The target is a KOW domain-containing protein from Burkholderiaceae.

Target sequence: MASKSGDEVKVGDTLIVGFNGGIAQVKALRPYQGQLLELMGEGTQIASFHGTPAEMTLCAKSVFNVA

Starting nanobody, numbered sequentially like the target rather than by an antibody scheme: QVQLVESGGGLVQAGGSLRLSCAASGRISSNYATGWFRQAPGKEREIVGAISNAGGRTYYADSVRGRVTISRDYAQNTVYLQMNSLKPEDTAVYYCAAFDISLITSEADKIGTSYWGQGTQVTVSS

Co-folded model of the target and the binder:
Amino acid sequence: MASKSGDEVKVGDTLIVGFNGGIAQVKALRPYQGQLLELMGEGTQIASFHGTPAEMTLCAKSVFNVA
Amino acid sequence: QVQLVESGGGLVQAGGSLRLSCAASGRISSNYATGWFRQAPGKEREIVGAISNAGGRTYYADSVRGRVTISRDYAQNTVYLQMNSLKPEDTAVYYCAAFDISLITSEADKIGTSYWGQGTQVTVSS
């Protein structure tokens, strides 16, 4: 099991998540531009996923498990 | 299930200091942050600052930056808001809340929160 910080996740990565049956493939990424950027870390991204309307904020300072 | 209990509010003179406490009963996930919010009469609730559960990173709103400090006691599962150089404009009900950082998206920046405290009044007299 590999891991990435939130700023290192790329379109096409499959993340281990708590929705969509436990995994979701990143469809698109856009930068987080809200007031909490300092808390989350520069490079924080918002991900959308194939097969679900859910979005997830990928904090730059957090680690995500990649399948 | 997590419950948040604030304490430490009260009446203080301008220029004074006050420390608020937010004790959590239960486990809060590492992708959460704990934040302090305030609401003055006739105004919308606004964030004062927050601290991430993992790593202890902090955020402070511009209106309070340099005058407040948020810290965490992991052993007691408690987050503190130290407020210094208080001004009458700081008068408000102060709430603590725990919120999932991954659910906060850009410009709308509405802090959807899973857990809120009951609020504690801070009154700063001139």

All structures and shifts in binding here are computed, not measured.

### Design 1: R57Y and Y59D

Following R57Y and Y59D, the target is predicted to be bound less well than by the starting nanobody. In the original CDR2, Arg57 hydrogen bonds to the backbone of target Leu39 and lies against Lys61, while Tyr59 covers target Gln35, Leu36 and Glu38. The variant has no reliable pose. Aspartate may be repelled by Glu38, but either change could be responsible.

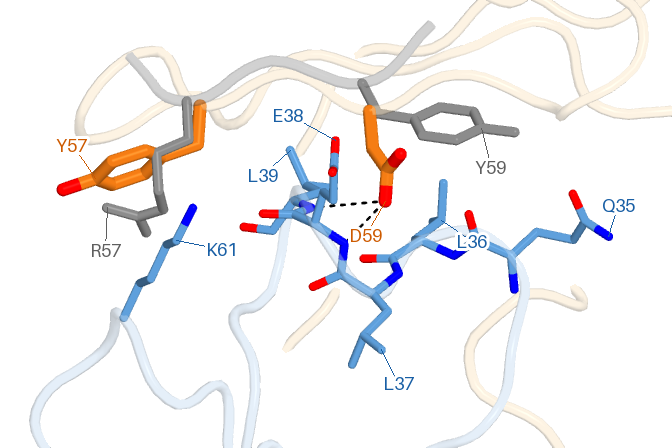
R57Y and Y59D near target Gln35, Leu36, Glu38, Leu39 and Lys61, with old side chains gray, new ones orange and target residues blue. These views use one predicted model apiece and draw its polar contacts as dashes; a bond that most other predictions lack is treated as absent in the text.

### Design 2: I104D

If we introduce I104D, we can expect looser binding. Ile104 in CDR3 rests on target Leu36 and Met40, and its backbone hydrogen bonds to target Thr57. The variant cannot be placed with confidence, but burying a charge against those greasy side chains is probably costly.

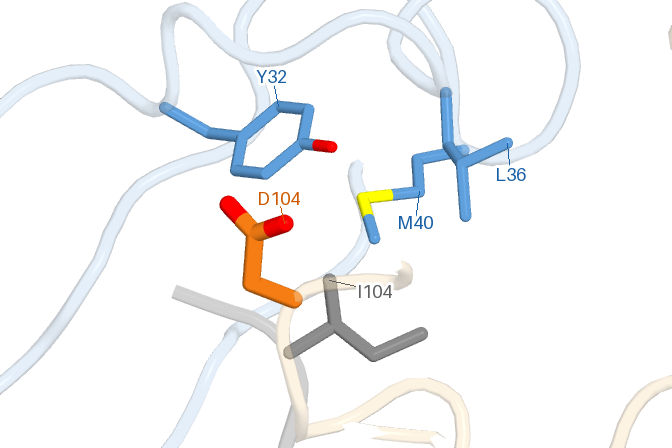
I104D, laid onto the earlier pose, with target Tyr32, Leu36 and Met40.

### Design 3: S106E

The modelled S106E complex holds together more tightly than the starting one, making this the current lead. In CDR3, serine grazes target Tyr32 and Ile46, and glutamate grazes only Tyr32. The benefit may be indirect: binder Ser52 and Tyr59 now reach target Leu39, and binder Ala108 reaches Leu36, although binder Ile101 loses target Cys59.

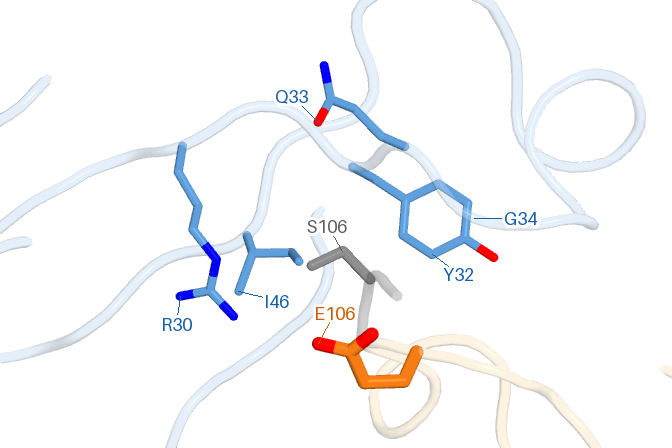
S106E with target Arg30, Tyr32 and Ile46.

### Design 4: S102R

S102R comes out as beneficial in the prediction and joins the current lead. Both serine and arginine at this CDR3 position touch target Met56 and pair backbone to backbone with target Thr57. The contacts are unchanged, so they don't explain the gain.

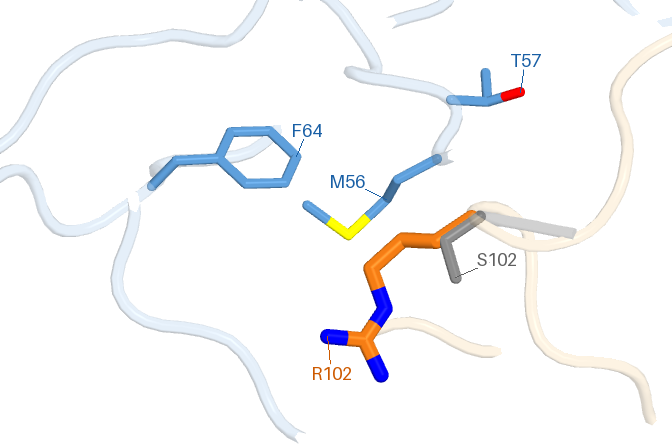
S102R with target Met56, Thr57 and Phe64.

### Design 5: R57K and F99I

With R57K and F99I, predicted binding falls far below the current lead's. Binder Arg57 contacts target Leu39 and Lys61, and Phe99 in CDR3 leans on target Leu36. Lysine keeps the charge but lacks arginine's flat hydrogen-bonding group, and isoleucine has less reach than phenylalanine. No trustworthy pose emerges, and the two effects can't be separated.

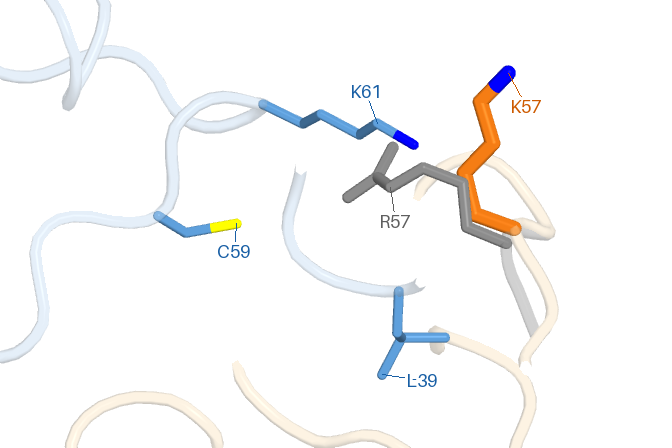
R57K with target Leu39, Cys59 and Lys61.

### Design 6: S52T and D109I

Introduce S52T and D109I, and the expected result is much looser binding. Ser52 in CDR2 sits against target Leu39, while Asp109 in CDR3 only brushes target Gln35. The variant's placement is uncertain. Either new branched side chain might disturb its loop.

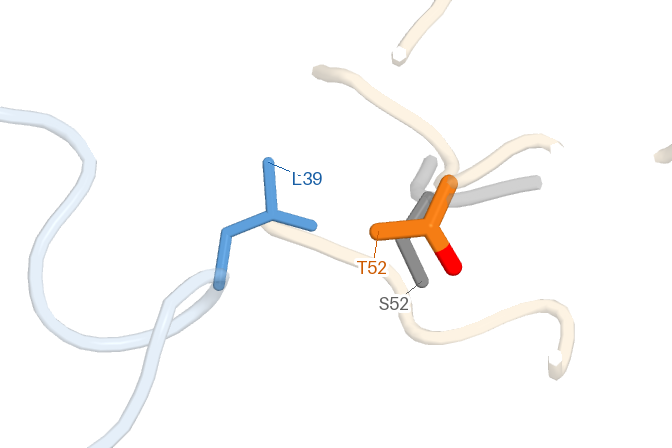
S52T beside target Leu39.

### Design 7: T105Q

The T105Q complex is predicted to be far weaker than the current lead's. Thr105 in CDR3 nestles against target Ile46, and with glutamine there is no dependable pose. A longer, flexible side chain may suit this spot poorly.

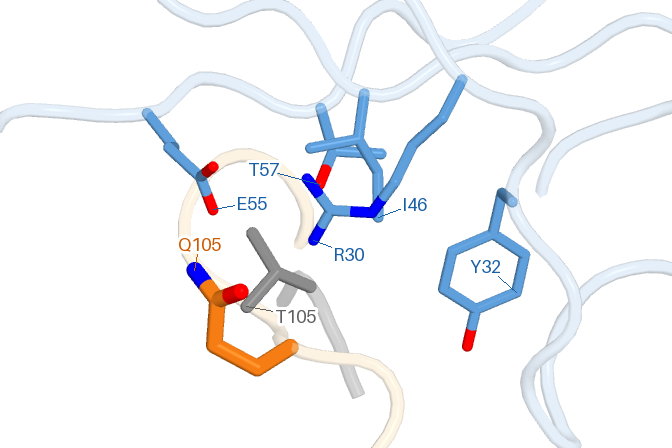
T105Q with target Arg30, Tyr32, Ile46, Glu55 and Thr57.

### Design 8: E106D

The computed verdict on E106D is unfavorable. In the current lead, the backbone of Glu106 hydrogen bonds to target Tyr32. Aspartate gives this up for a salt bridge with target Arg30. That looks like a poor trade, perhaps because exposed ion pairs compete with water and often add little.

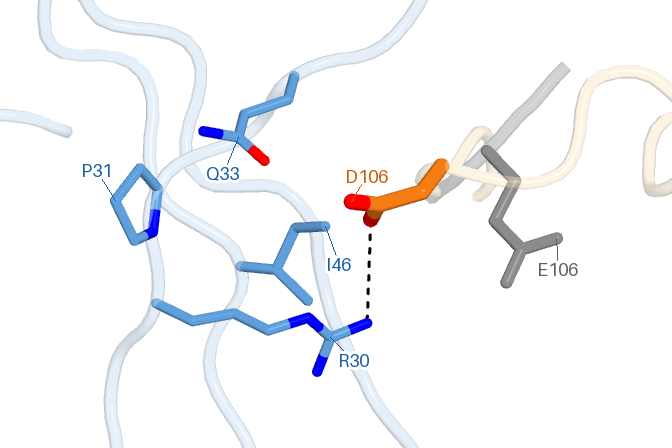
E106D with target Arg30, Pro31, Gln33 and Ile46.

### Design 9: T58E

Following T58E, the target is predicted to be held less well than by the current lead. Old and new residues at this CDR2 position both just skim target Glu38 and Leu39. Repulsion from Glu38 is possible, though the contacts show no difference.

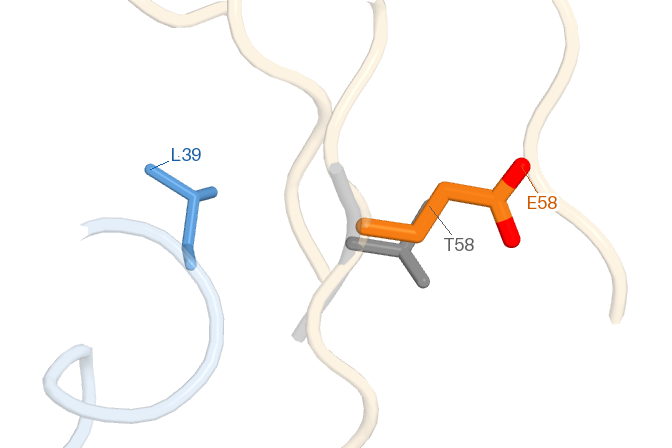
T58E beside target Leu39.

### Design 10: T105I

If we introduce T105I, we can expect much looser binding. Isoleucine might seem a natural partner for target Ile46, which binder Thr105 touches, yet the variant finds no convincing pose. The extra bulk or the missing hydroxyl could be the cause.

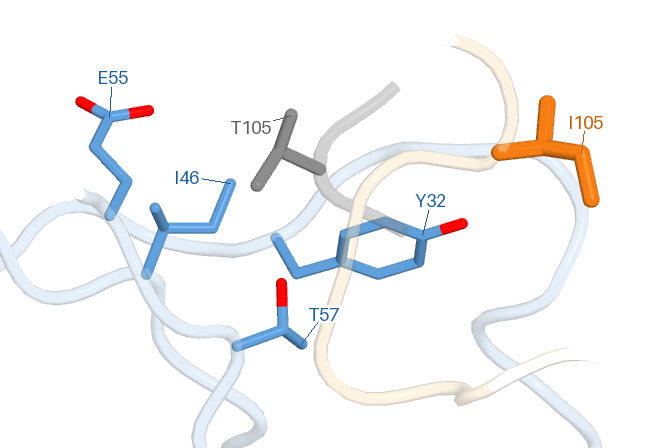
T105I, laid onto the earlier pose, with target Tyr32, Ile46, Glu55 and Thr57.

### Design 11: T105V

The modelled T105V complex is far weaker than the current lead's. Valine has nearly threonine's shape and keeps the contact with target Ile46, so size alone is an unlikely explanation. I suspect the hydroxyl matters, perhaps for loop shape, though it makes no evident hydrogen bond to the target.

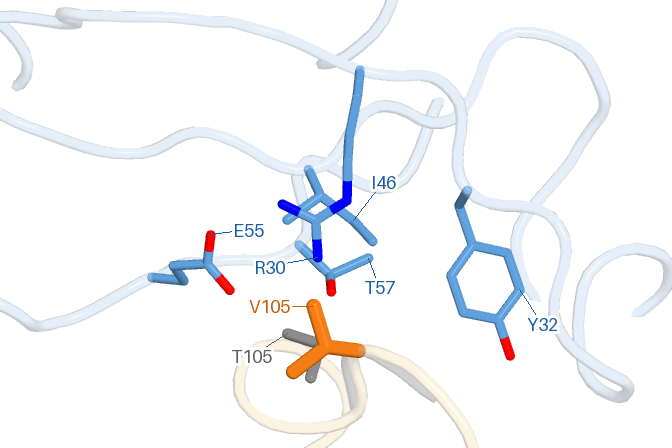
T105V with target Arg30, Tyr32, Ile46, Glu55 and Thr57.

### Design 12: I101F

I101F is computed to be strongly detrimental. Ile101 in CDR3 touches target Met40, and phenylalanine extends to Leu39 and Cys59 as well. However, binder Ser52, Arg57 and Tyr59 all lose their packing against Leu39. The rigid ring seems to crowd out CDR2.

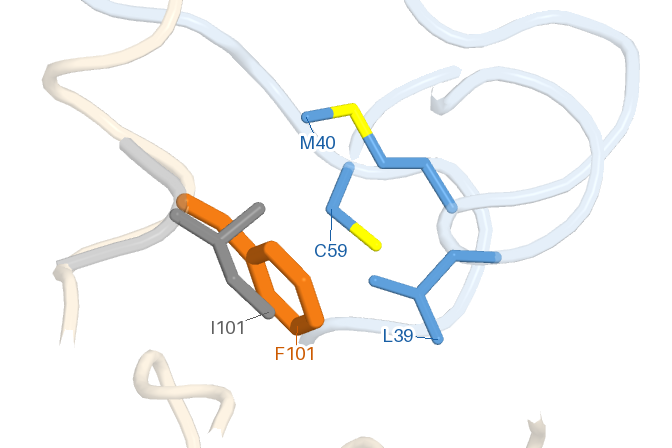
I101F with target Leu39, Met40 and Cys59.

### Design 13: N31S

After N31S, predicted binding is about the same as the current lead's, and the change isn't kept. Neither asparagine nor serine at this CDR1 position makes lasting contact with the target, which fits the result.

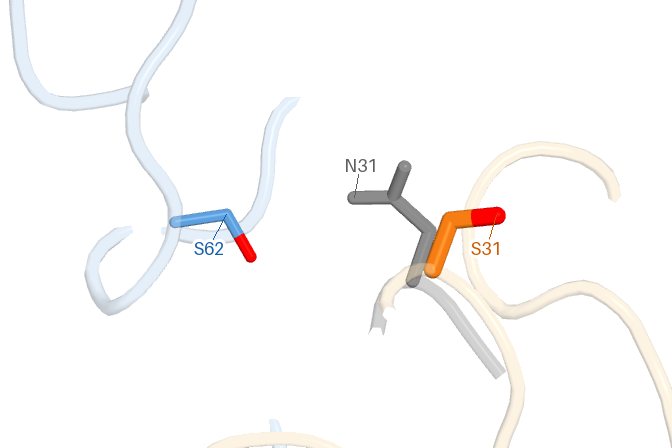
N31S with target Ser62.

### Design 14: I101L

Introduce I101L, and the prediction is tighter binding, so this becomes the current lead. Where isoleucine touches only target Met40, leucine also reaches Leu39 and Cys59. These are the partners phenylalanine found, but CDR2 now keeps its hold, and binder Tyr59 gains a hydrogen bond to target Gln35. Leucine apparently fills the space without overfilling it.

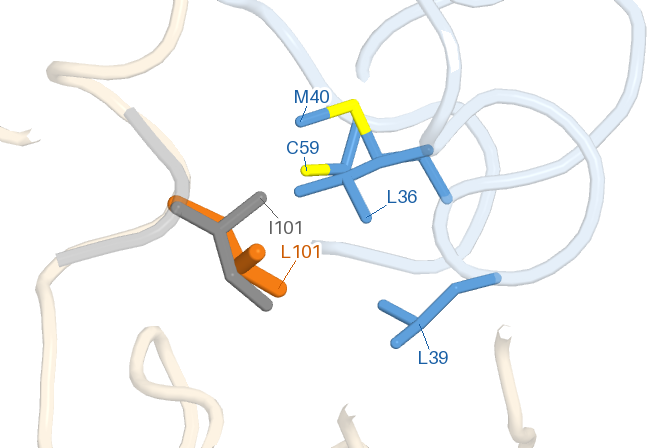
I101L with target Leu36, Leu39, Met40 and Cys59.

### Design 15: S52N

The S52N complex is predicted to be about as tight as the current lead's, so serine stays. Asparagine keeps the contact with target Leu39 and adds a hydrogen bond to its backbone. Binder Ala50 also reaches Leu39 and binder Arg57 reaches target Gly41, but binder Leu101 loses Leu39. The gains and the loss may cancel.

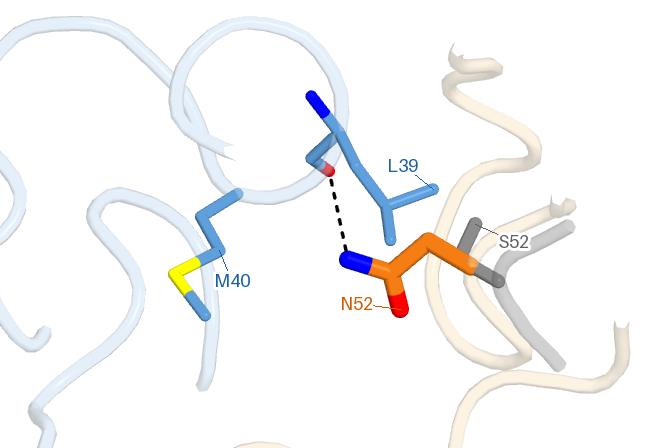
S52N with target Leu39 and Met40.

### Design 16: T105V with Leu101

T105V, now made alongside Leu101, is computed to be detrimental. Valine again touches target Ile46 as threonine does, while the hydrogen bond from binder Tyr59 to target Gln35 disappears. A loss in both backgrounds strengthens the case for threonine's hydroxyl.

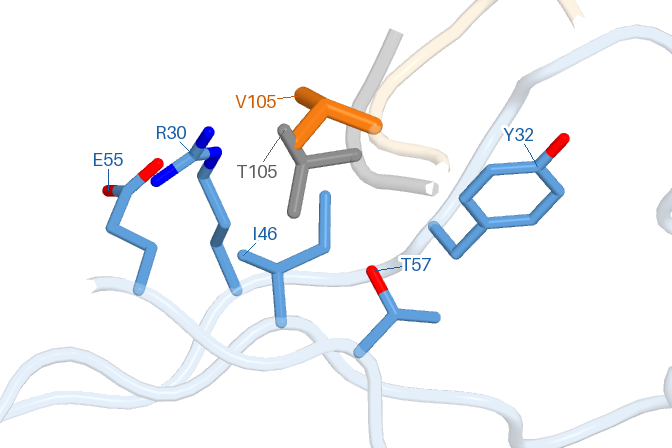
T105V with target Arg30, Tyr32, Ile46, Glu55 and Thr57.

### Design 17: L101I and I104Q

Following L101I and I104Q, predicted binding is far weaker than the current lead's. Ile101 retains target Leu39, Met40 and Cys59. Gln104 keeps Met40 and the backbone bond to target Thr57, and adds Leu36. Binder Glu106 gains a salt bridge to target Arg30 and binder Ile111 meets Leu36, while binder Tyr59 loses its bond to Gln35. Undoing the helpful leucine and putting an amide on a hydrophobic patch may both hurt, despite the added contacts.

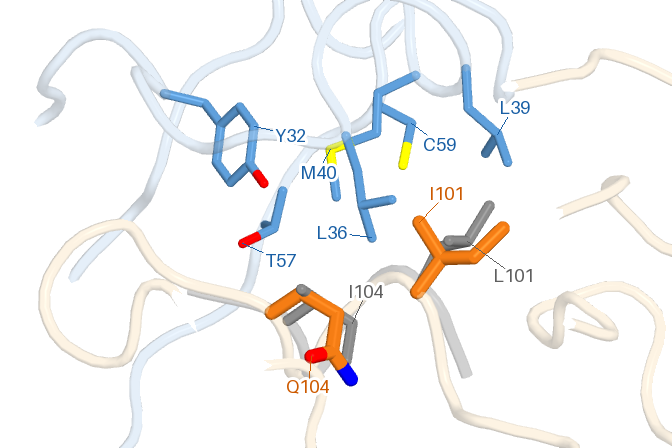
L101I and I104Q with target Leu36, Leu39, Met40, Thr57 and Cys59.

### Design 18: E107D and K110V

If we introduce E107D and K110V in CDR3, we can expect tighter binding, and both enter the current lead. Glu107 only grazes target Gln35, whereas the shorter aspartate settles against it and hydrogen bonds to its backbone. Lys110 has no persistent contact, while valine lightly touches target Gln35 and Leu36. Binder Tyr59 loses its hydrogen bond to Gln35. Asp107's new bond is a plausible contributor, but neither change is tested alone.

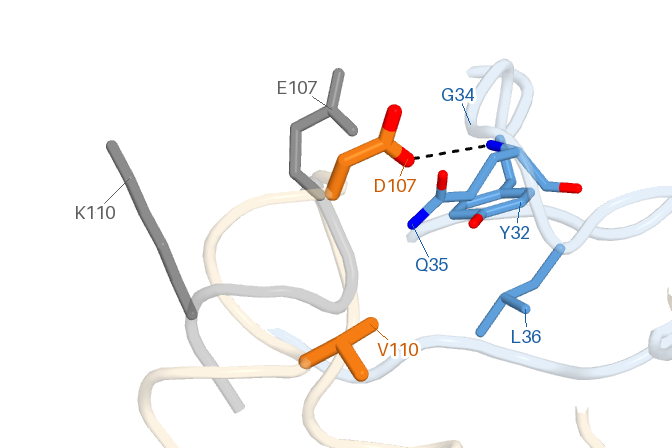
E107D and K110V with target Tyr32, Gly34, Gln35 and Leu36.

### The final design

The best design overall carries I101L, S102R, S106E, E107D and K110V. It is predicted to bind far better than the starting nanobody, with a confidently modelled interface.

Final sequence: QVQLVESGGGLVQAGGSLRLSCAASGRISSNYATGWFRQAPGKEREIVGAISNAGGRTYYADSVRGRVTISRDYAQNTVYLQMNSLKPEDTAVYYCAAFDLRLITEDADVIGTSYWGQGTQVTVSS

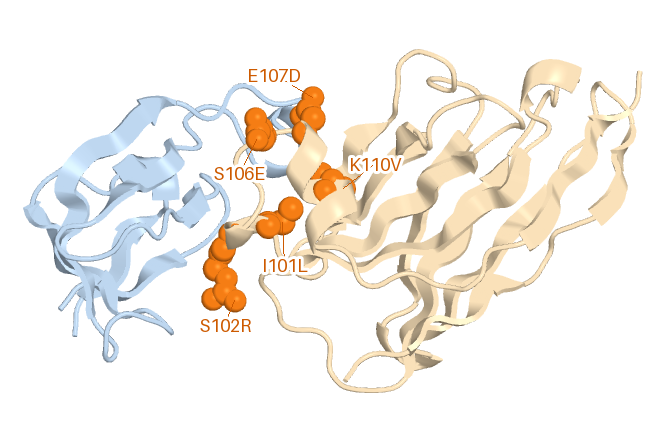
The whole final complex, with the target pale blue, the binder pale orange and side chains that differ from the start as orange spheres.

### What this target wants

The predictions favor well-fitted hydrophobic cover for target Leu36, Leu39 and Met40. On the binder, that means leucine at 101 and isoleucine at 104, supported by Phe99, Tyr59 and either serine or asparagine at 52.

Around that patch, the favored design hydrogen bonds to the target's backbone: binder Arg57 to Leu39, Asp107 to Gln35, and the backbones of Arg102 and Ile104 to Thr57. Arg102 also lies along target Met56 and Phe64, and framework Arg65 forms a salt bridge with target Glu38. Binder position 105, against target Ile46, does best with threonine, and 106 prefers glutamate to serine or aspartate.

The predictions argue against phenylalanine at binder position 101, aspartate and possibly glutamine at 104, glutamate at 58, and glutamine, isoleucine or valine at 105. Arg57, Tyr59 and Phe99 look worth keeping, though they are only replaced in paired changes. An extra salt bridge or hydrogen bond doesn't by itself improve predicted binding, so check what the neighboring residues lose.